Reshaping a nanobody against ribosomal protein eL8

A methionine on a helix of the target, large ribosomal subunit protein eL8, lay near the middle of the binding site, among nonpolar neighbours fringed with glutamates. The starting nanobody covered this surface with its CDR2 and CDR3 loops and part of its framework. Every complex described here was modelled, and every outcome was predicted from those models rather than measured.

Target sequence: MSLIDFEVPKDVAEQTYNALEAITSAGNVRKGTNEATKAIERGLAKLVVIAEDVSPIEVVMHMPVLCNEKKVPVISVPSRQELGAAVGLEVSTAAIAVVDEGKGKKQIEDIVKKIKELSK

Starting nanobody: QVKLQQSGGGLVQPGGSLRLSCAASESISSKDAMGWYRQAPGNQRELVATITSDGVTYYADSVKGRFTISRDNAKNTVYLQMNNLEPGDTAVYYCNLLRFRGLLRFIAYWGQGTQVTVSS

The predicted pose of the binder on its target:
């Protein structure tokens, strides 16, 4: 079973926050655990990002499994506060799903490539 | 090695009910989650429901309100109560246990599967 079996480097986490900021104005990002989960189930998600500092972490434990089953790239970032800010929220968020990359397509493709390299 | 022993299943008419059980061969720790997946012929396996050691649940949209996942920690067993069954629920149902080894890292253990058939 393929899992997130690696630590995410700080520079990749920053790249992820930056890519999400680039998407927000023209793309489509589903925000929050429930909305992200729905996007994964419906086959709409192109990348899923989960915050590492979620408490209790159990509220997001189903998401890596679902992503693996649906073949959706998944990565983590350290801070739910920074994740929320990156997608234009005034509050933190535990998870998001990118549905439409907007003008950030190249940046998302680069992150997906990094996930594959780190997963090896 | 964790072994998962499934029971339940069978043939039922539309509108009927079934209860599936899945017992783990070892004590389930606070870092373990259990769940149910299903696979219909010609389809990819899909998540049905999960439950954490603390009782946090997730349900796929297709089963919300009809299926209930529960667990008995003393018996290391998870149950899936399936009510108001529809022909679309016909599938092989797999129990799993996710043993987490770090943030977003887990090993999945799978049961052997049990057939559920909903047919008039």
């Amino acid at each position: 079973m393929s899992l997130i079996d690696f630590e995410v480097p700080k520079d990749v986490a920053e790249q992820t926050y930056n890519a999400l900021e680039a998407i927000t104005s023209a793309g489509n990002v589903r925000k929050g655990t429930n909305e992200a989960t729905k996007a994964i189930e419906r086959g709409l998600a192109k990348l899923v990002v989960i915050a590492e500092d979620v408490s209790p972490i159990e509220v997001v434990m189903h998401m890596p499994v679902l992503c693996n089953e649906k073949k959706v790239p998944v990565i983590s970032v350290p801070s739910r506060q920074e994740l929320g800010a990156a997608v234009g929220l005034e509050v933190s968020t535990a998870a998001i799903a990118v549905v439409d990359e907007g003008k950030g397509k190249k940046q998302i493709e680069d992150i997906v490539k990094k996930i594959k390299e780190l997963s090896k | 090695q964790v072994k998962l022993q499934q029971s339940g299943g069978g043939l039922v008419q539309p509108g009927g009910s079934l209860r599936l059980s899945c017992a783990a061969s070892e004590s389930i720790s606070s870092k373990d989650a259990m769940g149910w997946y299903r696979q219909a012929p010609g389809n990819q396996r899909e998540l049905v429901a999960t439950i954490t050691s603390d009782g946090v649940t997730y349900y796929a949209d297709s089963v919300k309100g009809r299926f209930t996942i529960s667990r008995d920690n003393a018996k290391n067993t998870v149950y899936l109560q399936m009510n108001n069954l529809e022909p679309g629920d016909t599938a092989v149902y797999y129990c799993n246990l996710l043993r987490f080894r770090g943030l977003l890292r887990f090993i999945a253990y799978w049961g052997q599967g049990t057939q559920v058939t909903v047919s008039s």

Residues are numbered sequentially along each chain, not by an antibody scheme. Each mutant was compared with the parent sequence, meaning the best design up to that point.

1. Thr52Asn, in CDR2, reduced predicted binding. The threonine had rested against target Glu58, whereas the mutant could not be placed reliably on the target. The more polar, unbranched-at-the-base asparagine may have fitted that spot less well.

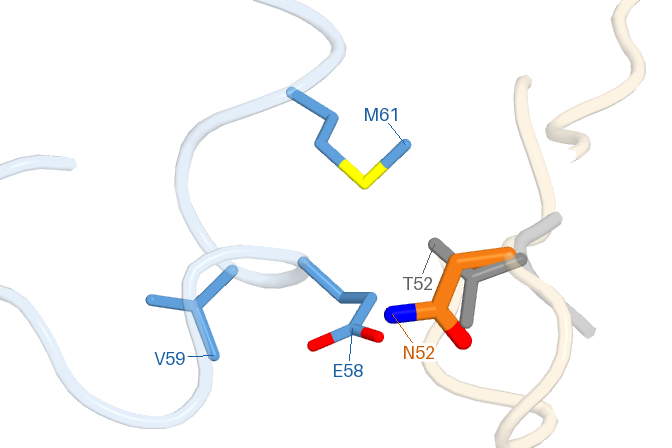
Thr52Asn laid onto the parent's pose, with the old side chain gray, the new one orange, and target Glu58, Val59 and Met61 blue. In every panel, a dashed line is a polar contact in that particular model; only those that persist from model to model count as bonds in the text.

2. Tyr58Trp + Ala108Pro also reduced predicted binding. In CDR2, Tyr58 had lain against target Thr37 and His62 and hydrogen-bonded to Glu41, while Ala108 in CDR3 had touched target Met1. No trustworthy complex emerged, and the effect of the larger ring could not be separated from that of the proline.

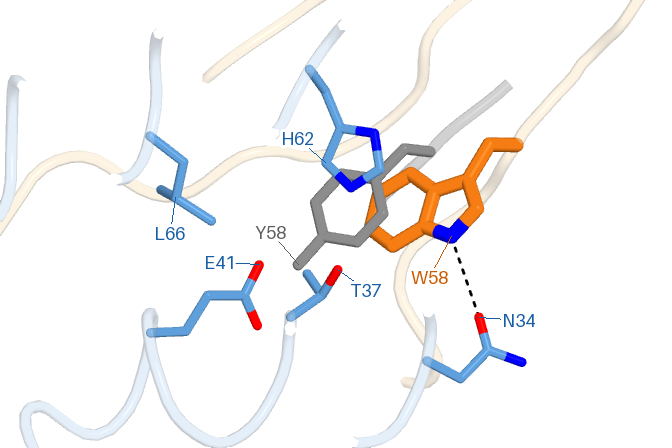
Tyr58Trp with target Thr37, Glu41 and His62.

3. With Tyr59Phe + Phe100Asp, predicted binding was reduced. Tyr59 in CDR2 had made no steady contact, but Phe100 in CDR3 had covered target Met61. A charge against that nonpolar side chain seemed the likelier cause, although the swaps came together and the mutant's placement was uncertain.

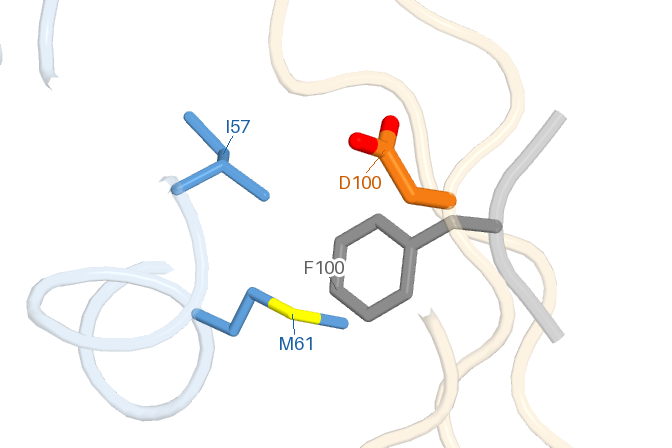
Phe100Asp with target Ile57 and Met61.

4. Tyr58Gln reduced predicted binding and left the binding mode unresolved. Glutamine can form hydrogen bonds, but it probably could not replace a ring that spanned target Thr37 and His62 while holding a hydroxyl beside Glu41.

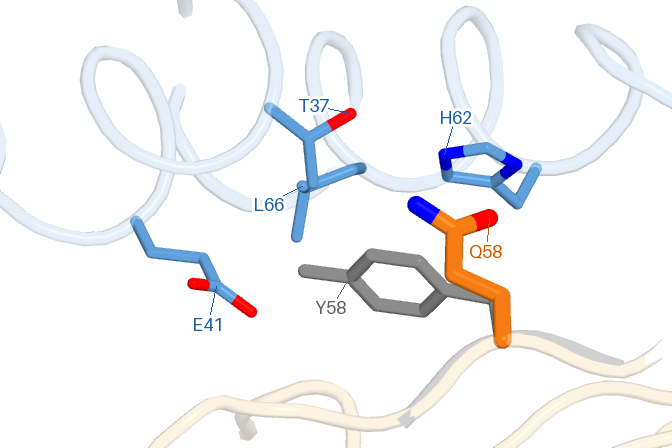
Tyr58Gln laid onto the parent's pose, with target Thr37, Glu41 and His62.

5. Predicted binding was reduced by Leu104Ile in CDR3. The leucine had nestled against target Ile4, Pro64 and Ser76, and its isomer gave no dependable complex. Since both are similarly hydrophobic, shape presumably mattered here.

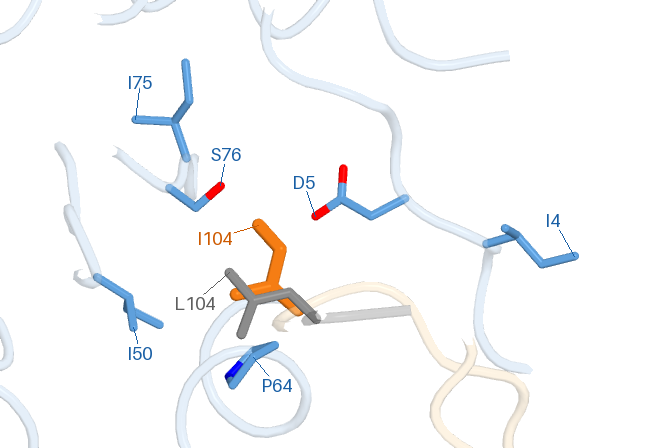
Leu104Ile with target Ile4, Pro64 and Ser76.

6. Arg105Val, in CDR3, left predicted binding essentially unchanged. The arginine had formed a salt bridge with target Asp5, whereas valine simply leaned on Asp5 and Phe6. A bridge from binder Asp61 to target Arg42 also disappeared. Either these charge pairs contributed little or the new packing offset their loss.

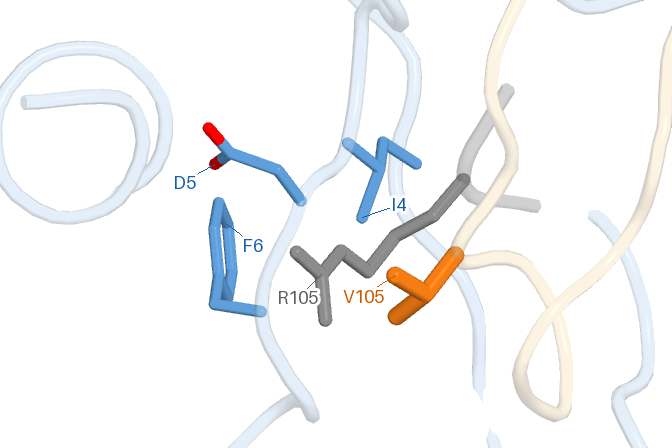
Arg105Val with target Ile4, Asp5 and Phe6.

7. Thr50Ile + Phe100Lys reduced predicted binding, so the starting nanobody remained the parent sequence. Thr50 in CDR2 had only grazed target His62, and the mutant had no well-defined position. Trading the ring on target Met61 for a charge was again a plausible cause, though not an isolated one.

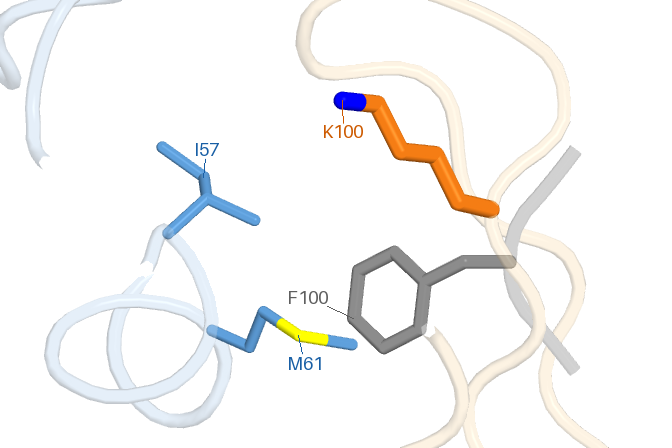
Phe100Lys with target Ile57 and Met61.

8. Lys31Pro + Leu98Tyr improved predicted binding, and both swaps were carried forward. Position 31 in CDR1 still only brushed target Met61, and position 98 in CDR3 still sat on target Val65, while framework Tyr37 lost its contacts with target Val65 and Glu69. The contacts did not explain the gain. Proline may have stiffened CDR1, or tyrosine may have covered Val65 better.

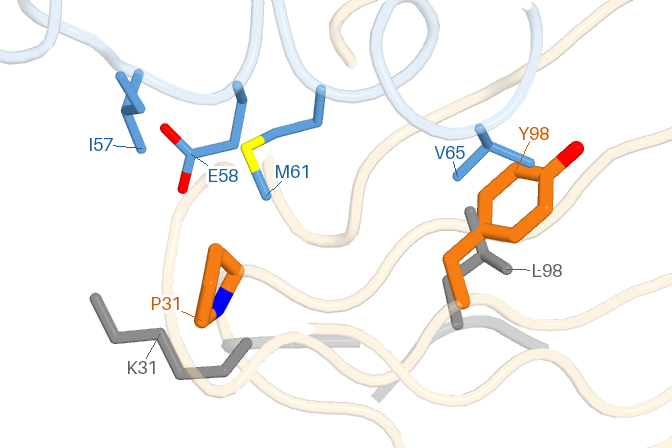
Lys31Pro + Leu98Tyr with target Ile57, Glu58, Met61 and Val65.

9. Leu103Phe, in CDR3, reduced predicted binding. The leucine had touched target Ile50, Glu52 and Ile57, but the mutant could not be positioned with confidence. In this parent sequence, the loop apparently did not accommodate the larger ring.

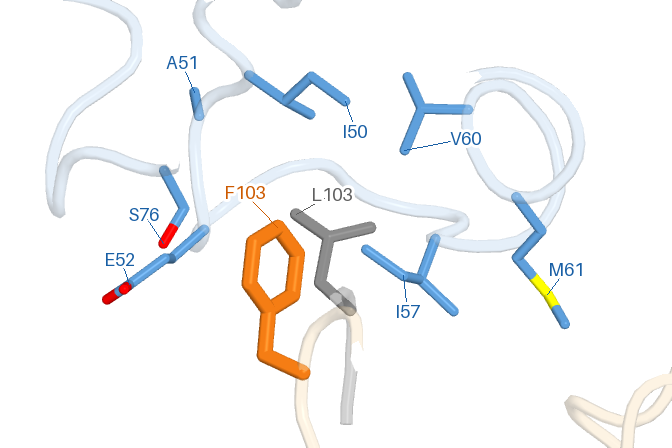
Leu103Phe with target Ile50, Glu52 and Ile57.

10. Ala33Met, in CDR1, improved predicted binding and joined the parent sequence. Alanine had made no lasting contact, whereas methionine reached Met61, His62 and Val65 on the target helix, probably filling an empty space with its flexible, nonpolar chain. Framework Tyr37 and Arg45 regained packing and a salt bridge, respectively, with target Glu69, and binder Leu103 picked up target Pro64.

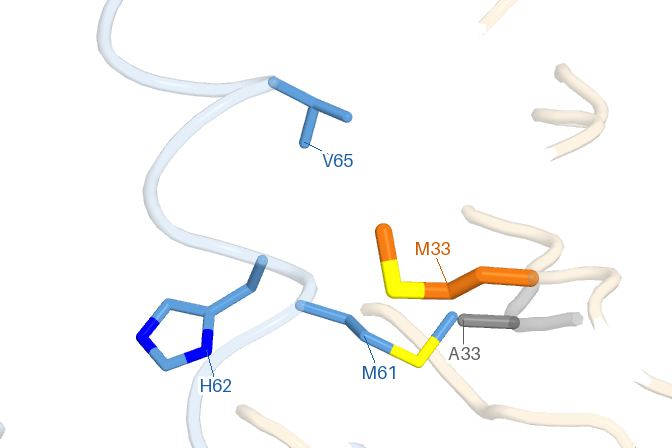
Ala33Met with target Met61, His62 and Val65.

11. Leu104Phe improved predicted binding and was kept. In the parent, leucine had touched target Phe6 and the strand residues Val74, Ile75 and Ser76, with backbone hydrogen bonds to Asp5 and Phe6. Phenylalanine held the strand and added target Pro64, but gave up the links to Asp5 and Phe6. Nearby, binder Phe106 lost a backbone hydrogen bond to target Ile4, while binder Pro31 and Phe100 gained target Leu3. A broad ring bridging helix and strand seemingly outweighed the losses.

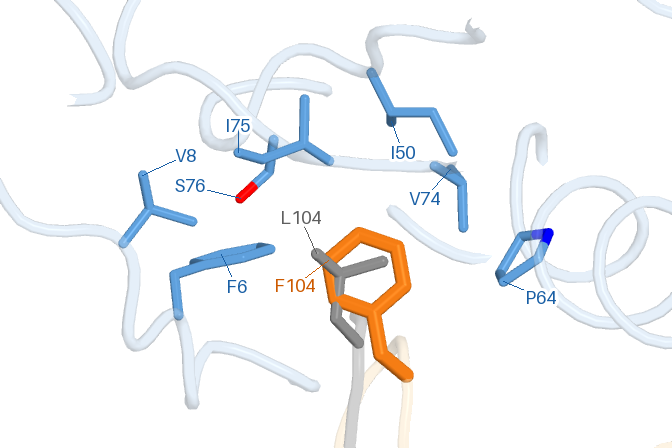
Leu104Phe with target Phe6, Pro64, Val74, Ile75 and Ser76.

12. After Ile107Arg, in CDR3, predicted binding was about the same, and the parent sequence stood. Neither side chain engaged the target steadily, which probably explained the tolerance for a new charge. Binder Phe100 lost touch with target Leu3 at no evident cost.

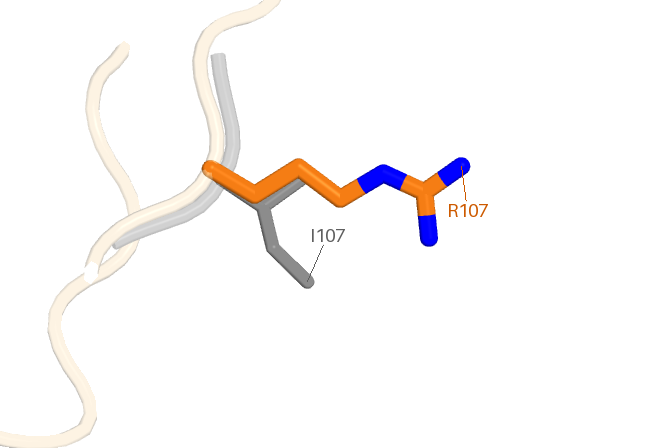
Ile107Arg, with no target residue close enough to be drawn.

13. Leu103Phe, made this time in the parent carrying Met33 and Phe104, improved predicted binding and was retained. By now the leucine lay against target Phe6, Met61 and Pro64. Phenylalanine kept these, extended to target Ile4, Ile50, Ile57 and Val60, and formed a backbone hydrogen bond with Asp5. Since the same swap had reduced predicted binding in mutant 9, the intervening changes had probably repositioned the loop so that a ring could enter this hydrophobic pocket.

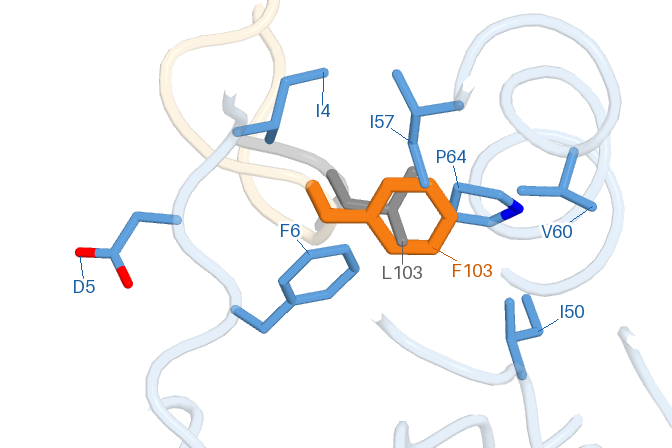
Leu103Phe with target Ile4, Asp5, Phe6, Ile50, Ile57, Val60 and Pro64.

14. Asp54Gly, in CDR2, greatly reduced predicted binding. The aspartate had sat near the like charge of target Glu58. Glycine removed that repulsion, and both its backbone and binder Thr52 hydrogen-bonded to Glu58. However, the nanobody shifted, parting its Val56, Phe100 and Pro31 from target Val59, Val65 and Ile4, respectively. Glycine's flexibility may have loosened a turn that helped set the orientation.

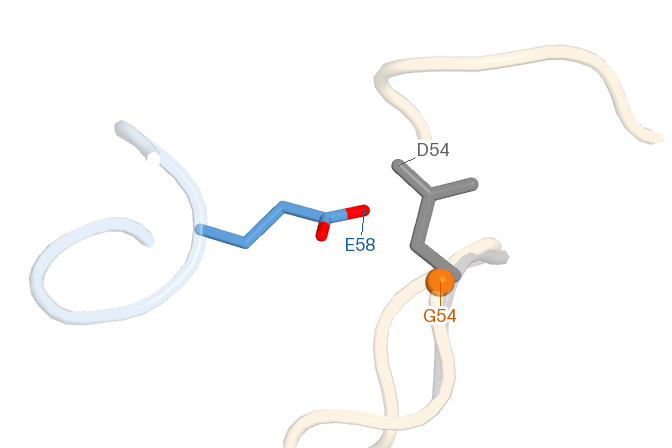
Asp54Gly with target Glu58.

15. Predicted binding was sharply reduced by Phe100Met. The ring had spanned target Met61 and Val65, while methionine held only Met61. The nanobody moved, and its Phe103 lost both target Ile4 and the backbone bond to Asp5. Hydrophobicity alone appeared insufficient at position 100, where a rigid ring may have braced CDR3.

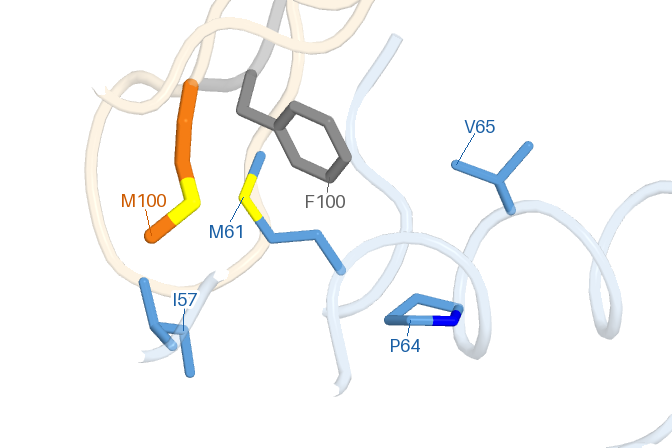
Phe100Met with target Ile57, Met61, Pro64 and Val65.

16. Phe104Tyr reduced predicted binding. The tyrosine hydrogen-bonded to the backbone of target Val74 and reached Ile115, Leu118 and Ser119, leaving Pro64, Ile75 and Ser76. Binder Phe103 moved toward the strand and lost target Ile4, Ile57 and Val60. Satisfying the added hydroxyl seemed to draw both rings away from better positions.

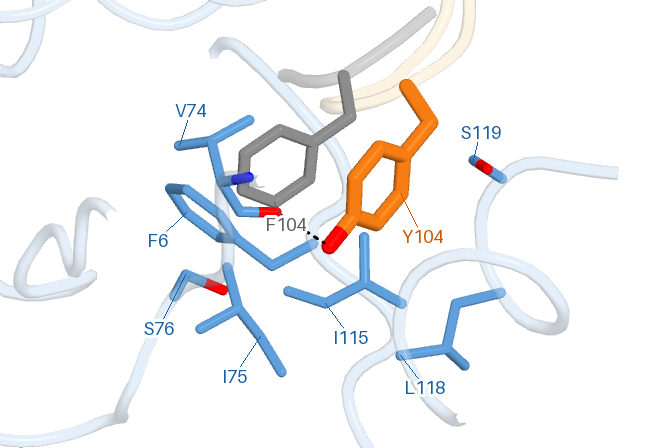
Phe104Tyr with target Val74, Ile75, Ser76, Ile115, Leu118 and Ser119.

17. With Phe103Arg, predicted binding was reduced by a wide margin. Of the target's pocket residues, arginine kept only Ile57, turning instead to Glu52 and hydrogen-bonding to its backbone. The complex rearranged, and binder Val56 and Phe100 came away from target Val59 and Val65. The nonpolar pocket was presumably a poor home for a charge.

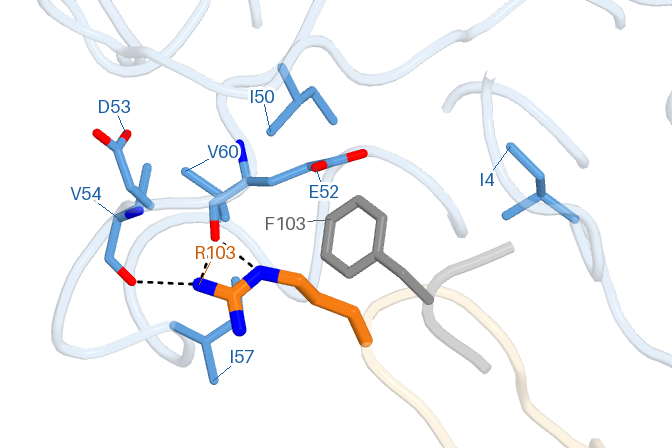
Phe103Arg with target Ile4, Ile50, Glu52, Ile57 and Val60.

18. Phe106Tyr, in CDR3, made no appreciable difference to predicted binding and was not kept. Phenylalanine had lain across target Pro64, Val65 and Asn68. Tyrosine stayed on Val65 and hydrogen-bonded to Asn68, apparently an even exchange of packing for a polar contact.

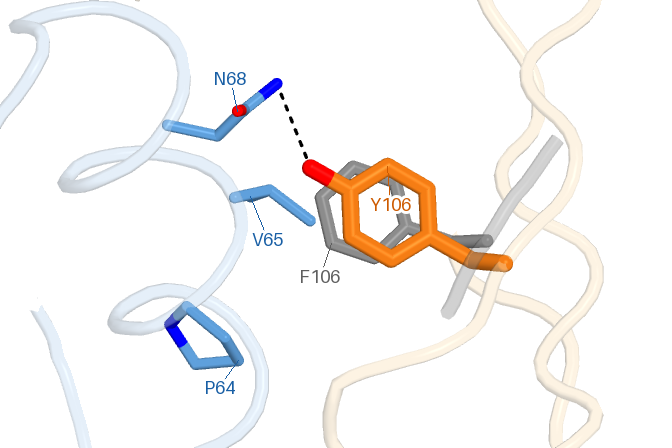
Phe106Tyr with target Pro64, Val65 and Asn68.

The best design overall was mutant 13, which carried Lys31Pro + Ala33Met + Leu98Tyr + Leu103Phe + Leu104Phe. Its predicted binding was greatly improved over the start, and its interface was modelled with confidence.

Final nanobody: QVKLQQSGGGLVQPGGSLRLSCAASESISSPDMMGWYRQAPGNQRELVATITSDGVTYYADSVKGRFTISRDNAKNTVYLQMNNLEPGDTAVYYCNLYRFRGFFRFIAYWGQGTQVTVSS

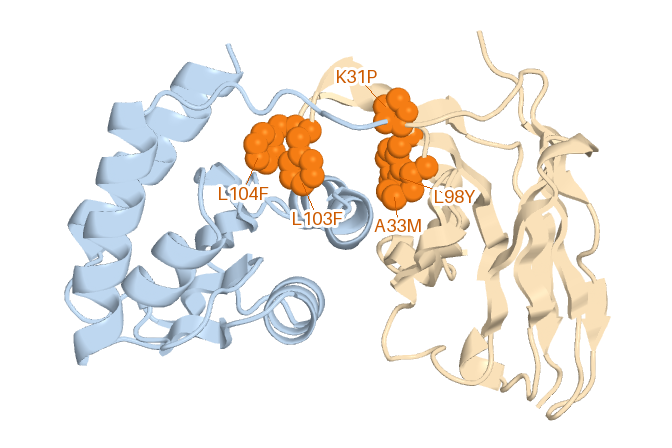
The whole final complex, with the target pale blue, the binder pale orange, and the side chains that differ from the start as orange spheres.

Against this target, the predictions favored well-fitted nonpolar side chains around the helix bearing Met61, Pro64 and Val65. Phenylalanines in CDR3 formed the core: Phe100 on the helix, Phe103 in the adjoining pocket and Phe104 between helix and strand. Phe103 was favored only once Met33, reaching in from CDR1, and Phe104 were present. Binder Pro31 and Tyr98 helped as a pair, with their separate contributions unknown.

Around that core, the models favored keeping Thr52, Asp54 and Tyr58 in CDR2, while framework Arg45 paired with target Glu69. Binder positions 105, 106 and 107 tolerated the swaps tried. The predictions argued against a charge at binder position 103 and probably at 100, methionine at 100, isoleucine or tyrosine at 104, and glycine at 54, even when such a swap brought a new hydrogen bond.